Q: The target is a response regulator receiver domain-containing protein from Desulfofustis.

Target sequence: MIPLRILIVDDEAIVRELLETILTNNGHETVAAQSGAEGVRYLLFDRFDLVITDLQLGDTSGMEIIRKVKELDETTIVFLMTGCRDALCRVKALQMGADAFLAKPFDLDEMISLIQFHSVKYLAAGKLRMHFPRNDLAVSE

Starting minibinder: MSAEERRRFREEAKREVASPENAHVSEAHARFVLSFAIQFLARNGYDLADLDVDFDIDSLTRDEMLIIAAEQMGYFRVRRRAALARQ

This is the structural model for those sequences.
Amino acid sequence: MIPLRILIVDDEAIVRELLETILTNNGHETVAAQSGAEGVRYLLFDRFDLVITDLQLGDTSGMEIIRKVKELDETTIVFLMTGCRDALCRVKALQMGADAFLAKPFDLDEMISLIQFHSVKYLAAGKLRMHFPRNDLAVSE
Amino acid sequence: MSAEERRRFREEAKREVASPENAHVSEAHARFVLSFAIQFLARNGYDLADLDVDFDIDSLTRDEMLIIAAEQMGYFRVRRRAALARQ
Repeated sequence: MIPLRILIVDDEAIVRELLETILTNNGHETVAAQSGAEGVRYLLFDRFDLVITDLQLGDTSGMEIIRKVKELDETTIVFLMTGCRDALCRVKALQMGADAFLAKPFDLDEMISLIQFHSVKYLAAGKLRMHFPRNDLAVSE
Repeated sequence: MSAEERRRFREEAKREVASPENAHVSEAHARFVLSFAIQFLARNGYDLADLDVDFDIDSLTRDEMLIIAAEQMGYFRVRRRAALARQ
């Protein structure tokens, strides 16, 4: 597993904590935002390899998070989690730049596999500064 | 997990589930959360037989599902932190 710096945006504390625990146990560094506004604040002042956002946030839509992520850096990976099984939700998310759509219920292996797949693409697409040795090299396998 | 440890984590979990941040979590979403937590715990070597005997996800209420998930994940986090501190 290639370690990533992951922003989690979810207004449900239990989901936020579950994902933090799972992703940290898989070697990732996580930051968790409890609202869309807090998520945007993190995006403005920090850098992330992957953003995982819920579609329904109490203060805004996860679609706005996708838009903001891609406005700031097109190479940042964005996953949308939602209970919406409507094909239109999926199409809109992909059109706004979501890299994956996690339709609840999904299982743990589905999420881990998507992260692994996109992290390999992310590394291959020229994110070599995060992998190649420097004095402050980020953790790698 | 001992009965005393389970009681402590269960009380913390009840407070968390009662918080306004979790008020809008649906029964279906709670079932997803519990199932996800169970999958994770099983992959990390937790014995699922340590869960309540009459455990059937379809028979649990929203609150019961969320409390169990939070309790078990809370216990996992404490044990993992302790294991890492011994390195």

A: Every structure and every verdict on binding here is computed, not measured.

Q: The first candidate carries F32W, in the binder's second helix. What happens?

A: Predicted binding is stronger. Phe32 lies against the target's Lys104, Pro105 and Phe106. Tryptophan keeps that footing, reaches target Val15 and adds a hydrogen bond to the Phe106 backbone, although binder Gln39 leaves target Asp107. A broader ring with an NH donor seems to suit this loop. The candidate becomes the incumbent.

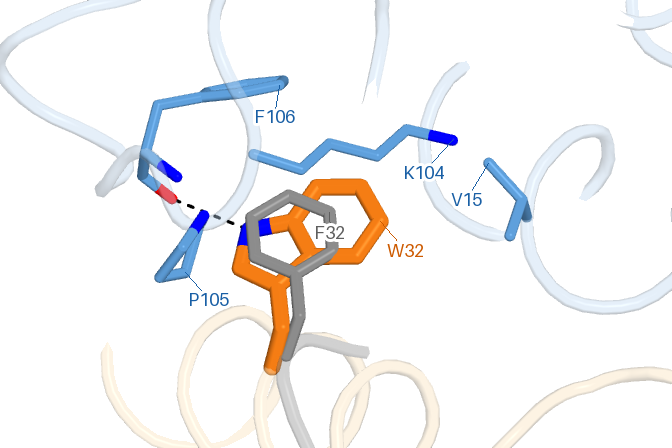
F32W beside target Val15, Lys104, Pro105 and Phe106, with the old side chain gray, the new one orange and target residues blue. These views use one predicted model apiece and draw its polar contacts as dashes; the description keeps to bonds found in a majority of the models.

Q: What does A70L do in the third helix?

A: The modelled interaction gets weaker. Alanine only grazes target Ile14, whereas leucine presses against it. However, binder Glu21 loses target Ala13 and Arg16, and binder Asn22 loses its hydrogen bond to the Ile14 backbone. The extra bulk may displace the binder loop carrying both residues. Ala70 stays.

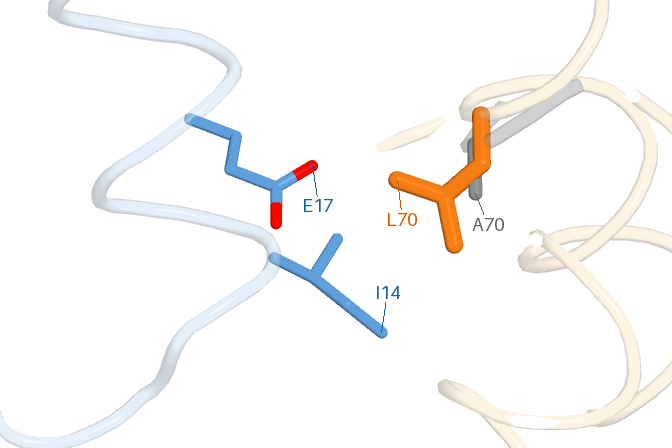
A70L with target Ile14 and Glu17.

Q: Back at position 32, how does W32H compare?

A: Predicted affinity falls. Histidine retains the Lys104 to Phe106 stretch of the target, backbone hydrogen bond included, but cannot reach Val15. Binder Gln39 also stops leaning on target Leu108. This suggests that tryptophan's broad nonpolar surface matters beyond its hydrogen bond, and the incumbent keeps it.

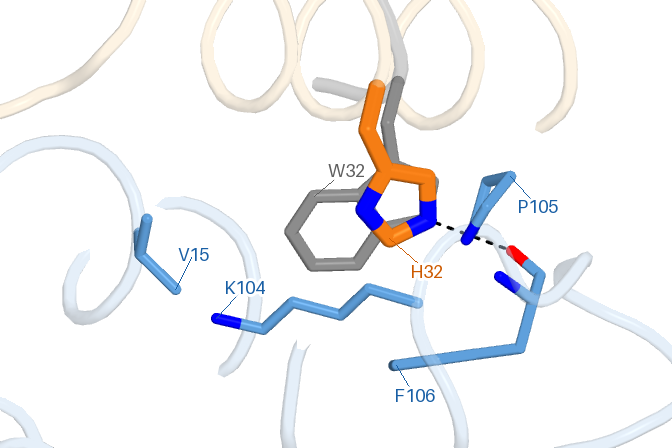
W32H with target Val15, Lys104, Pro105 and Phe106.

Q: And F40L, further along the second helix?

A: Predicted binding is much weaker. Phenylalanine spans target Ile22, Asn25 and Leu108; leucine holds Ile22 and picks up Thr21 but gives up the other two. The binder loop also loses its links to target Ala13, Arg16 and the Ile14 backbone. Leucine probably cannot replace the ring's flat face, so Phe40 remains.

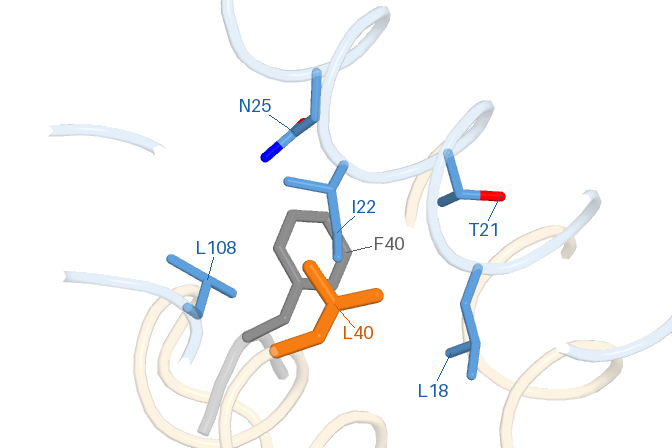
F40L among target Leu18, Thr21, Ile22, Asn25 and Leu108.

Q: What about H24N, in the loop between the binder's first two helices?

A: Predicted affinity is essentially unchanged. In the incumbent, His24 only brushes target Asp11 and Glu12, and asparagine just skims Glu12. Binder His29 loses a hydrogen bond to target Lys104 at no evident cost. Position 24 looks peripheral, and the substitution is not adopted.

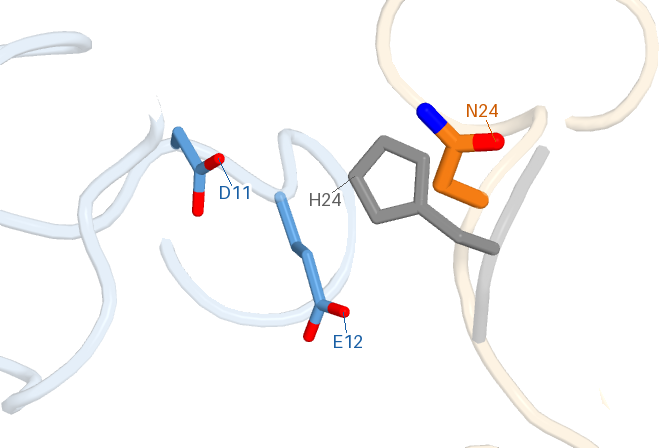
H24N near target Asp11 and Glu12.

Q: How does F76T fare, in the third helix?

A: It is expected to reduce affinity sharply. The phenyl ring covers Thr21 and Asn25 on a target helix, while threonine reaches only Thr21. Binder Arg80 loses its hydrogen bond to Asn25 too. A short, branched side chain seems to leave this patch uncovered. The incumbent stands.

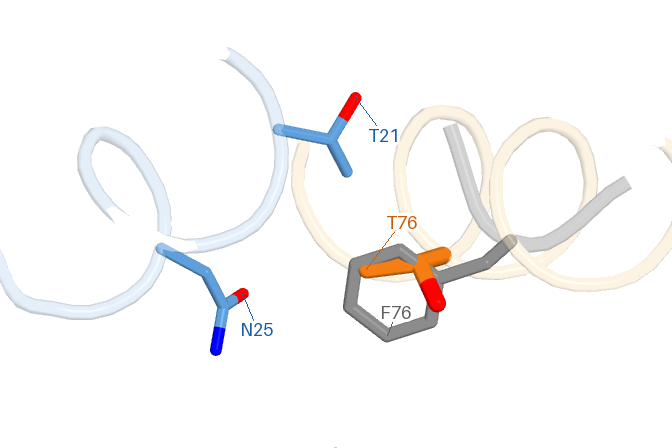
F76T facing target Thr21 and Asn25.

Q: What comes of F36M, in the middle of the second helix?

A: The modelled interaction gets much stronger. Phe36 contacts target Leu18, Leu19, Ile22, Phe106, Asp107, Leu108 and Met111; methionine retains only Leu18, Phe106 and Asp107. Binder Val33 now meets Leu18, and the hydrogen bond from binder His29 to target Lys104 disappears. The contacts alone do not explain the gain, though a flexible chain may let the helix settle into this hydrophobic groove more comfortably than a rigid ring does. The new incumbent carries Trp32 and Met36.

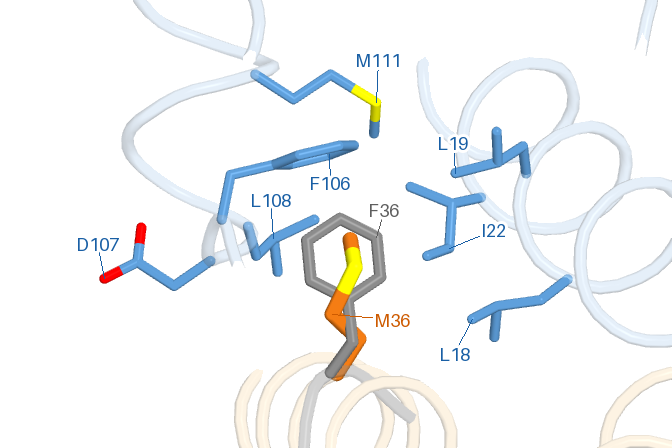
F36M among target Leu18, Leu19, Ile22, Phe106, Asp107, Leu108 and Met111.

Q: What does N22H do in the binder's loop?

A: Predicted binding weakens. Asparagine rests on target Ile14 and hydrogen-bonds to its backbone. Histidine does both and also touches target Glu12 and Ala13, but binder Glu21 loses its salt bridge to target Arg16, and binder Val33 comes away from Ile14 and Leu18. The ring seems to fit at its neighbours' expense, so Asn22 is kept.

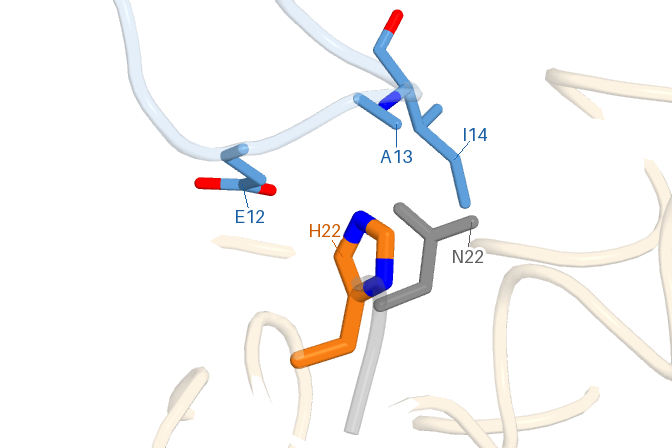
N22H beside target Glu12, Ala13 and Ile14.

Q: And Q72T, in the third helix?

A: Predicted affinity falls, although neither side chain has a lasting contact with the target. Binder Met73 gains target Ile14 and Glu17, while binder Arg77 no longer lies against target Thr21. Threonine is less at home in helices than glutamine and might shift this one, but the contacts offer no clear explanation. Gln72 stays.

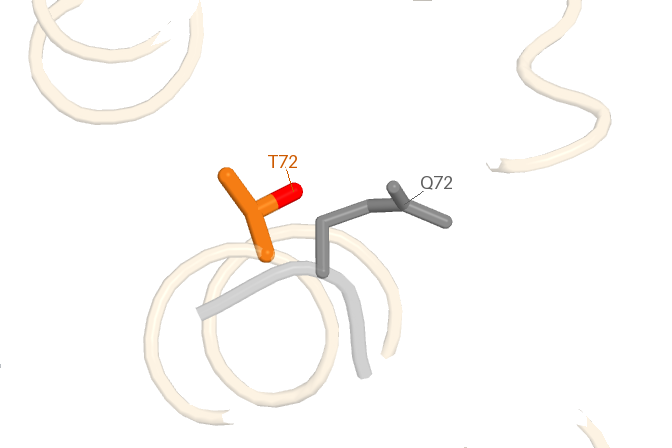
Q72T, with no target residue near enough to be shown.

Q: How does the candidate with E21Q, in the loop, compare?

A: The modelled interaction is about as strong as before. Glutamine keeps glutamate's contact with target Ala13 and replaces the salt bridge to target Arg16 with a hydrogen bond. A polar partner of this length appears sufficient, charged or not. The incumbent retains Glu21.

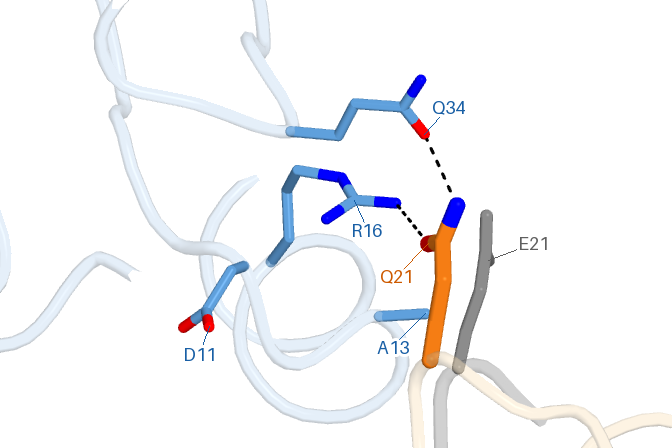
E21Q with target Asp11, Ala13, Arg16 and Gln34.

Q: What about V25Y in the same loop?

A: The substitution is expected to reduce affinity. Valine and tyrosine both sit against target Glu12, so the ring finds no new partner. Binder Arg77 gains a salt bridge to target Glu17, but the loop loses Ala13, Arg16 and the Ile14 backbone on the target. The bulk plausibly unseats the loop, and Val25 remains.

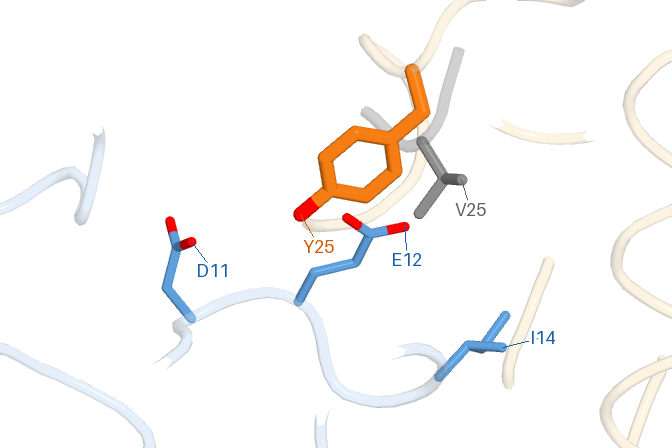
V25Y near target Asp11, Glu12 and Ile14.

Q: Returning to position 21, what does E21Y give?

A: Predicted binding is weaker. Tyrosine only skims target Asp11, Glu12 and Ala13, losing glutamate's firm contact with Ala13 and its pairing with Arg16. Since glutamine was tolerated, the likely cost is losing that hold altogether, more than losing the charge. The candidate is set aside.

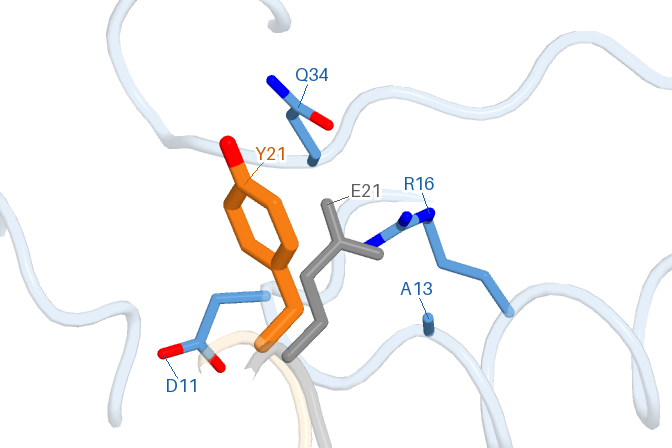
E21Y with target Asp11, Ala13, Arg16 and Gln34.

Q: How does F40Q fare in the second helix?

A: Predicted affinity drops. In the present incumbent, Phe40 lies against target Ile22 and Asn25. Glutamine touches Ile22 and Leu108 but misses Asn25, and new contacts from binder Met36 to Ile22 and binder Gln39 to target Asp107 do not compensate. Leucine also missed Asn25, which suggests that the ring's coverage matters. Phe40 is kept.

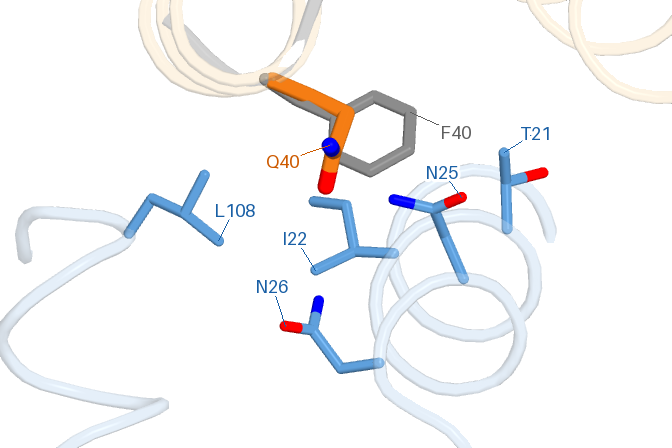
F40Q among target Thr21, Ile22, Asn25, Asn26 and Leu108.

Q: What happens with N22S in the loop?

A: The modelled interaction weakens. Serine hardly reaches target Ile14 and lacks asparagine's hydrogen bond to its backbone. As with histidine, binder Val33 loses target Ile14 and Leu18. Asparagine seems to have the length to anchor the loop without disturbing its surroundings, and it stays.

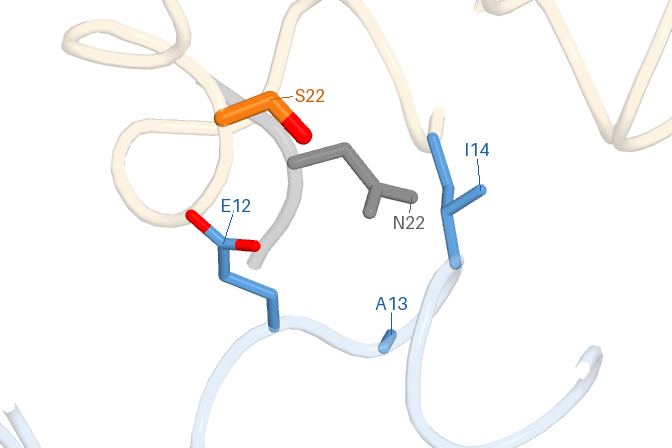
N22S beside target Glu12, Ala13 and Ile14.

Q: And F76I in the third helix?

A: Weaker binding is predicted. Like threonine, isoleucine keeps target Thr21 but falls short of Asn25. Binder Asn44 also loses its hydrogen bond to Asn25, and other contacts shift around target Ile14 and Thr21. Hydrophobicity alone apparently cannot replace phenylalanine's reach, so the incumbent is unchanged.

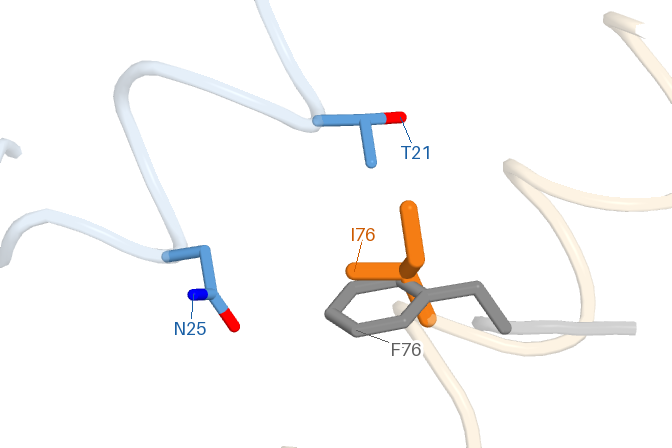
F76I facing target Thr21 and Asn25.

Q: What does V33M do in the second helix?

A: Predicted affinity falls steeply. Valine nestles against target Ile14 and Leu18, and methionine adds target Val15 to these. Yet binder Glu21 loses target Ala13 and Arg16, and binder Asn22 loses its hydrogen bond to Ile14. The longer chain may wedge this end of the interface open. Val33 remains.

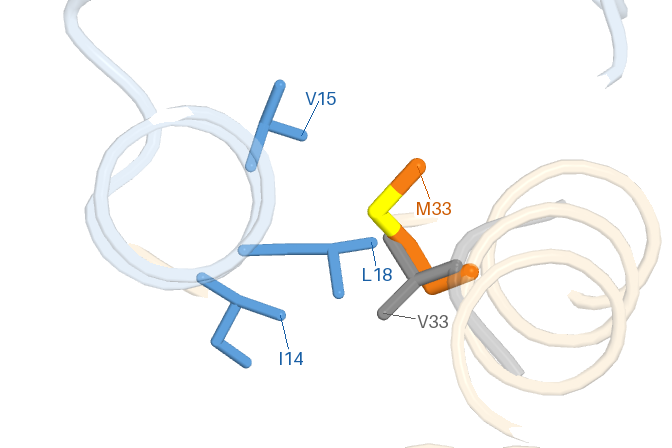
V33M against target Ile14, Val15 and Leu18.

Q: How about L66W, in the third helix?

A: Predicted binding is far weaker. Tryptophan, like leucine, touches only target Ile14. Meanwhile binder Asn22 loses both its side-chain contact and its hydrogen bond with Ile14, and binder Glu21 leaves target Ala13. The indole probably crowds a tightly enclosed spot. Leu66 stays.

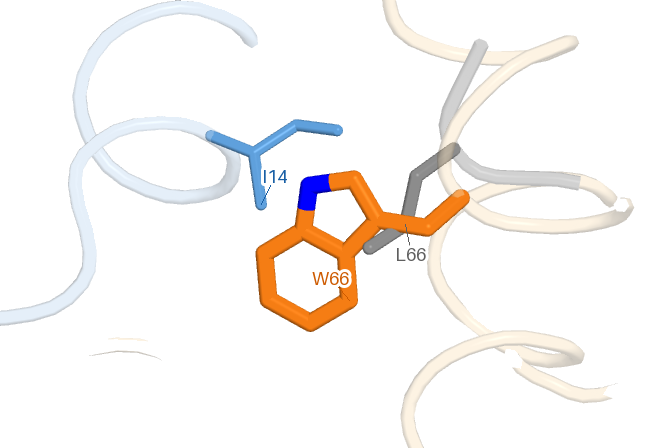
L66W next to target Ile14.

Q: What is the effect of H29Y, early in the second helix?

A: It is expected to reduce affinity greatly. Both rings lie along target Lys104, but only histidine hydrogen-bonds to target Glu12. Tyrosine's hydroxyl sits farther out than histidine's ring nitrogens and presumably misses the carboxylate. That bond looks important, and His29 is retained.

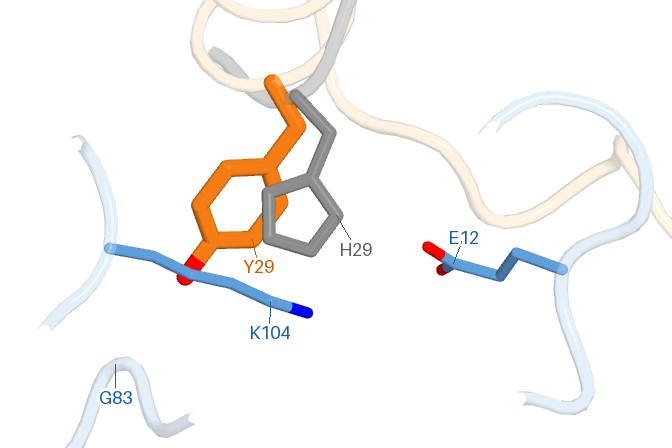
H29Y with target Glu12, Gly83 and Lys104.

Q: And A70G, in the third helix?

A: The modelled interaction gets weaker. Glycine gives up alanine's light touch on target Ile14, while binder Arg80 comes to rest against target Asn25. Such small contact changes explain little, but glycine may loosen the helix. With leucine also unfavorable, alanine seems to offer helical stability without bulk, and it stays.

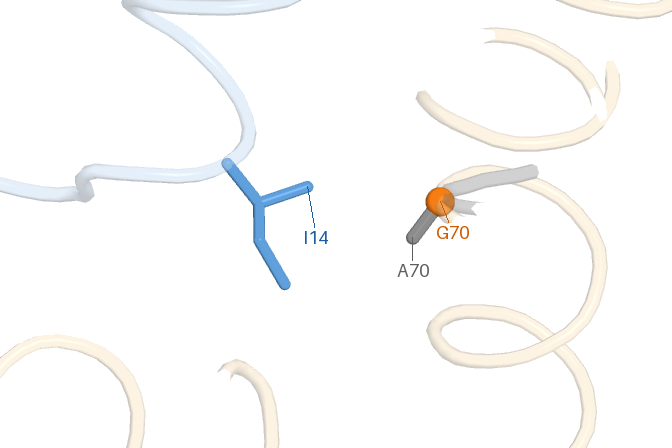
A70G near target Ile14.

Q: Which design comes out best overall?

A: The incumbent carrying F32W and F36M, whose predicted binding is much stronger than the starting design's and whose interface is modelled with confidence.

Final sequence: MSAEERRRFREEAKREVASPENAHVSEAHARWVLSMAIQFLARNGYDLADLDVDFDIDSLTRDEMLIIAAEQMGYFRVRRRAALARQ

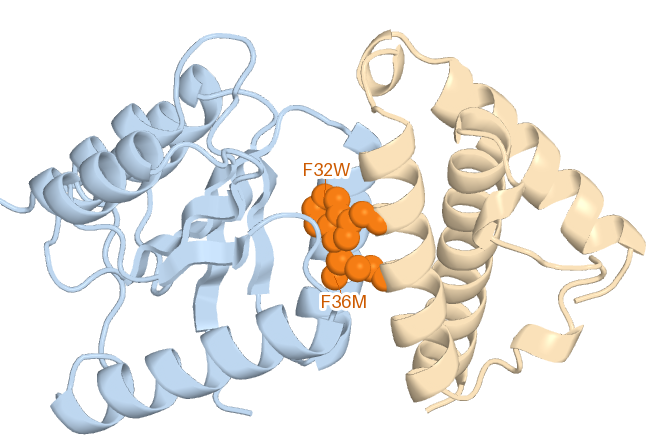
The final complex, with the target pale blue, the binder pale orange and the side chains that differ from the start as orange spheres.

Q: What does this target want from a binder?

A: The predictions favor a helix laid between the target's Ile14 to Asn25 helix and its Lys104 to Leu108 stretch. On that binder helix, they favor histidine at 29 to bond with target Glu12, tryptophan at 32 to cover Val15 and bond with the Phe106 backbone, compact valine at 33, and flexible methionine at 36 against Leu18 and Phe106. Phenylalanines at binder 40 and 76 are preferred for covering target Ile22, Thr21 and Asn25. Binder Gln39, Arg43, Asn44, Met73, Arg77 and Arg80 add contacts, but their own substitutions are untested.

In the binder's loop, the models favor asparagine at 22 for the target's Ile14 backbone and glutamate or glutamine at 21 for Arg16, while position 24 accepts histidine or asparagine. They disfavor extra bulk at binder 22, 25, 33, 66 and 70, around target Glu12 and Ile14, where it repeatedly costs the loop some of its hold. They also disfavor giving up the rings at 40 and 76, or placing glycine at 70 or threonine at 72. More contacts at a single position do not reliably mean stronger predicted binding; what happens to the neighbouring contacts matters too.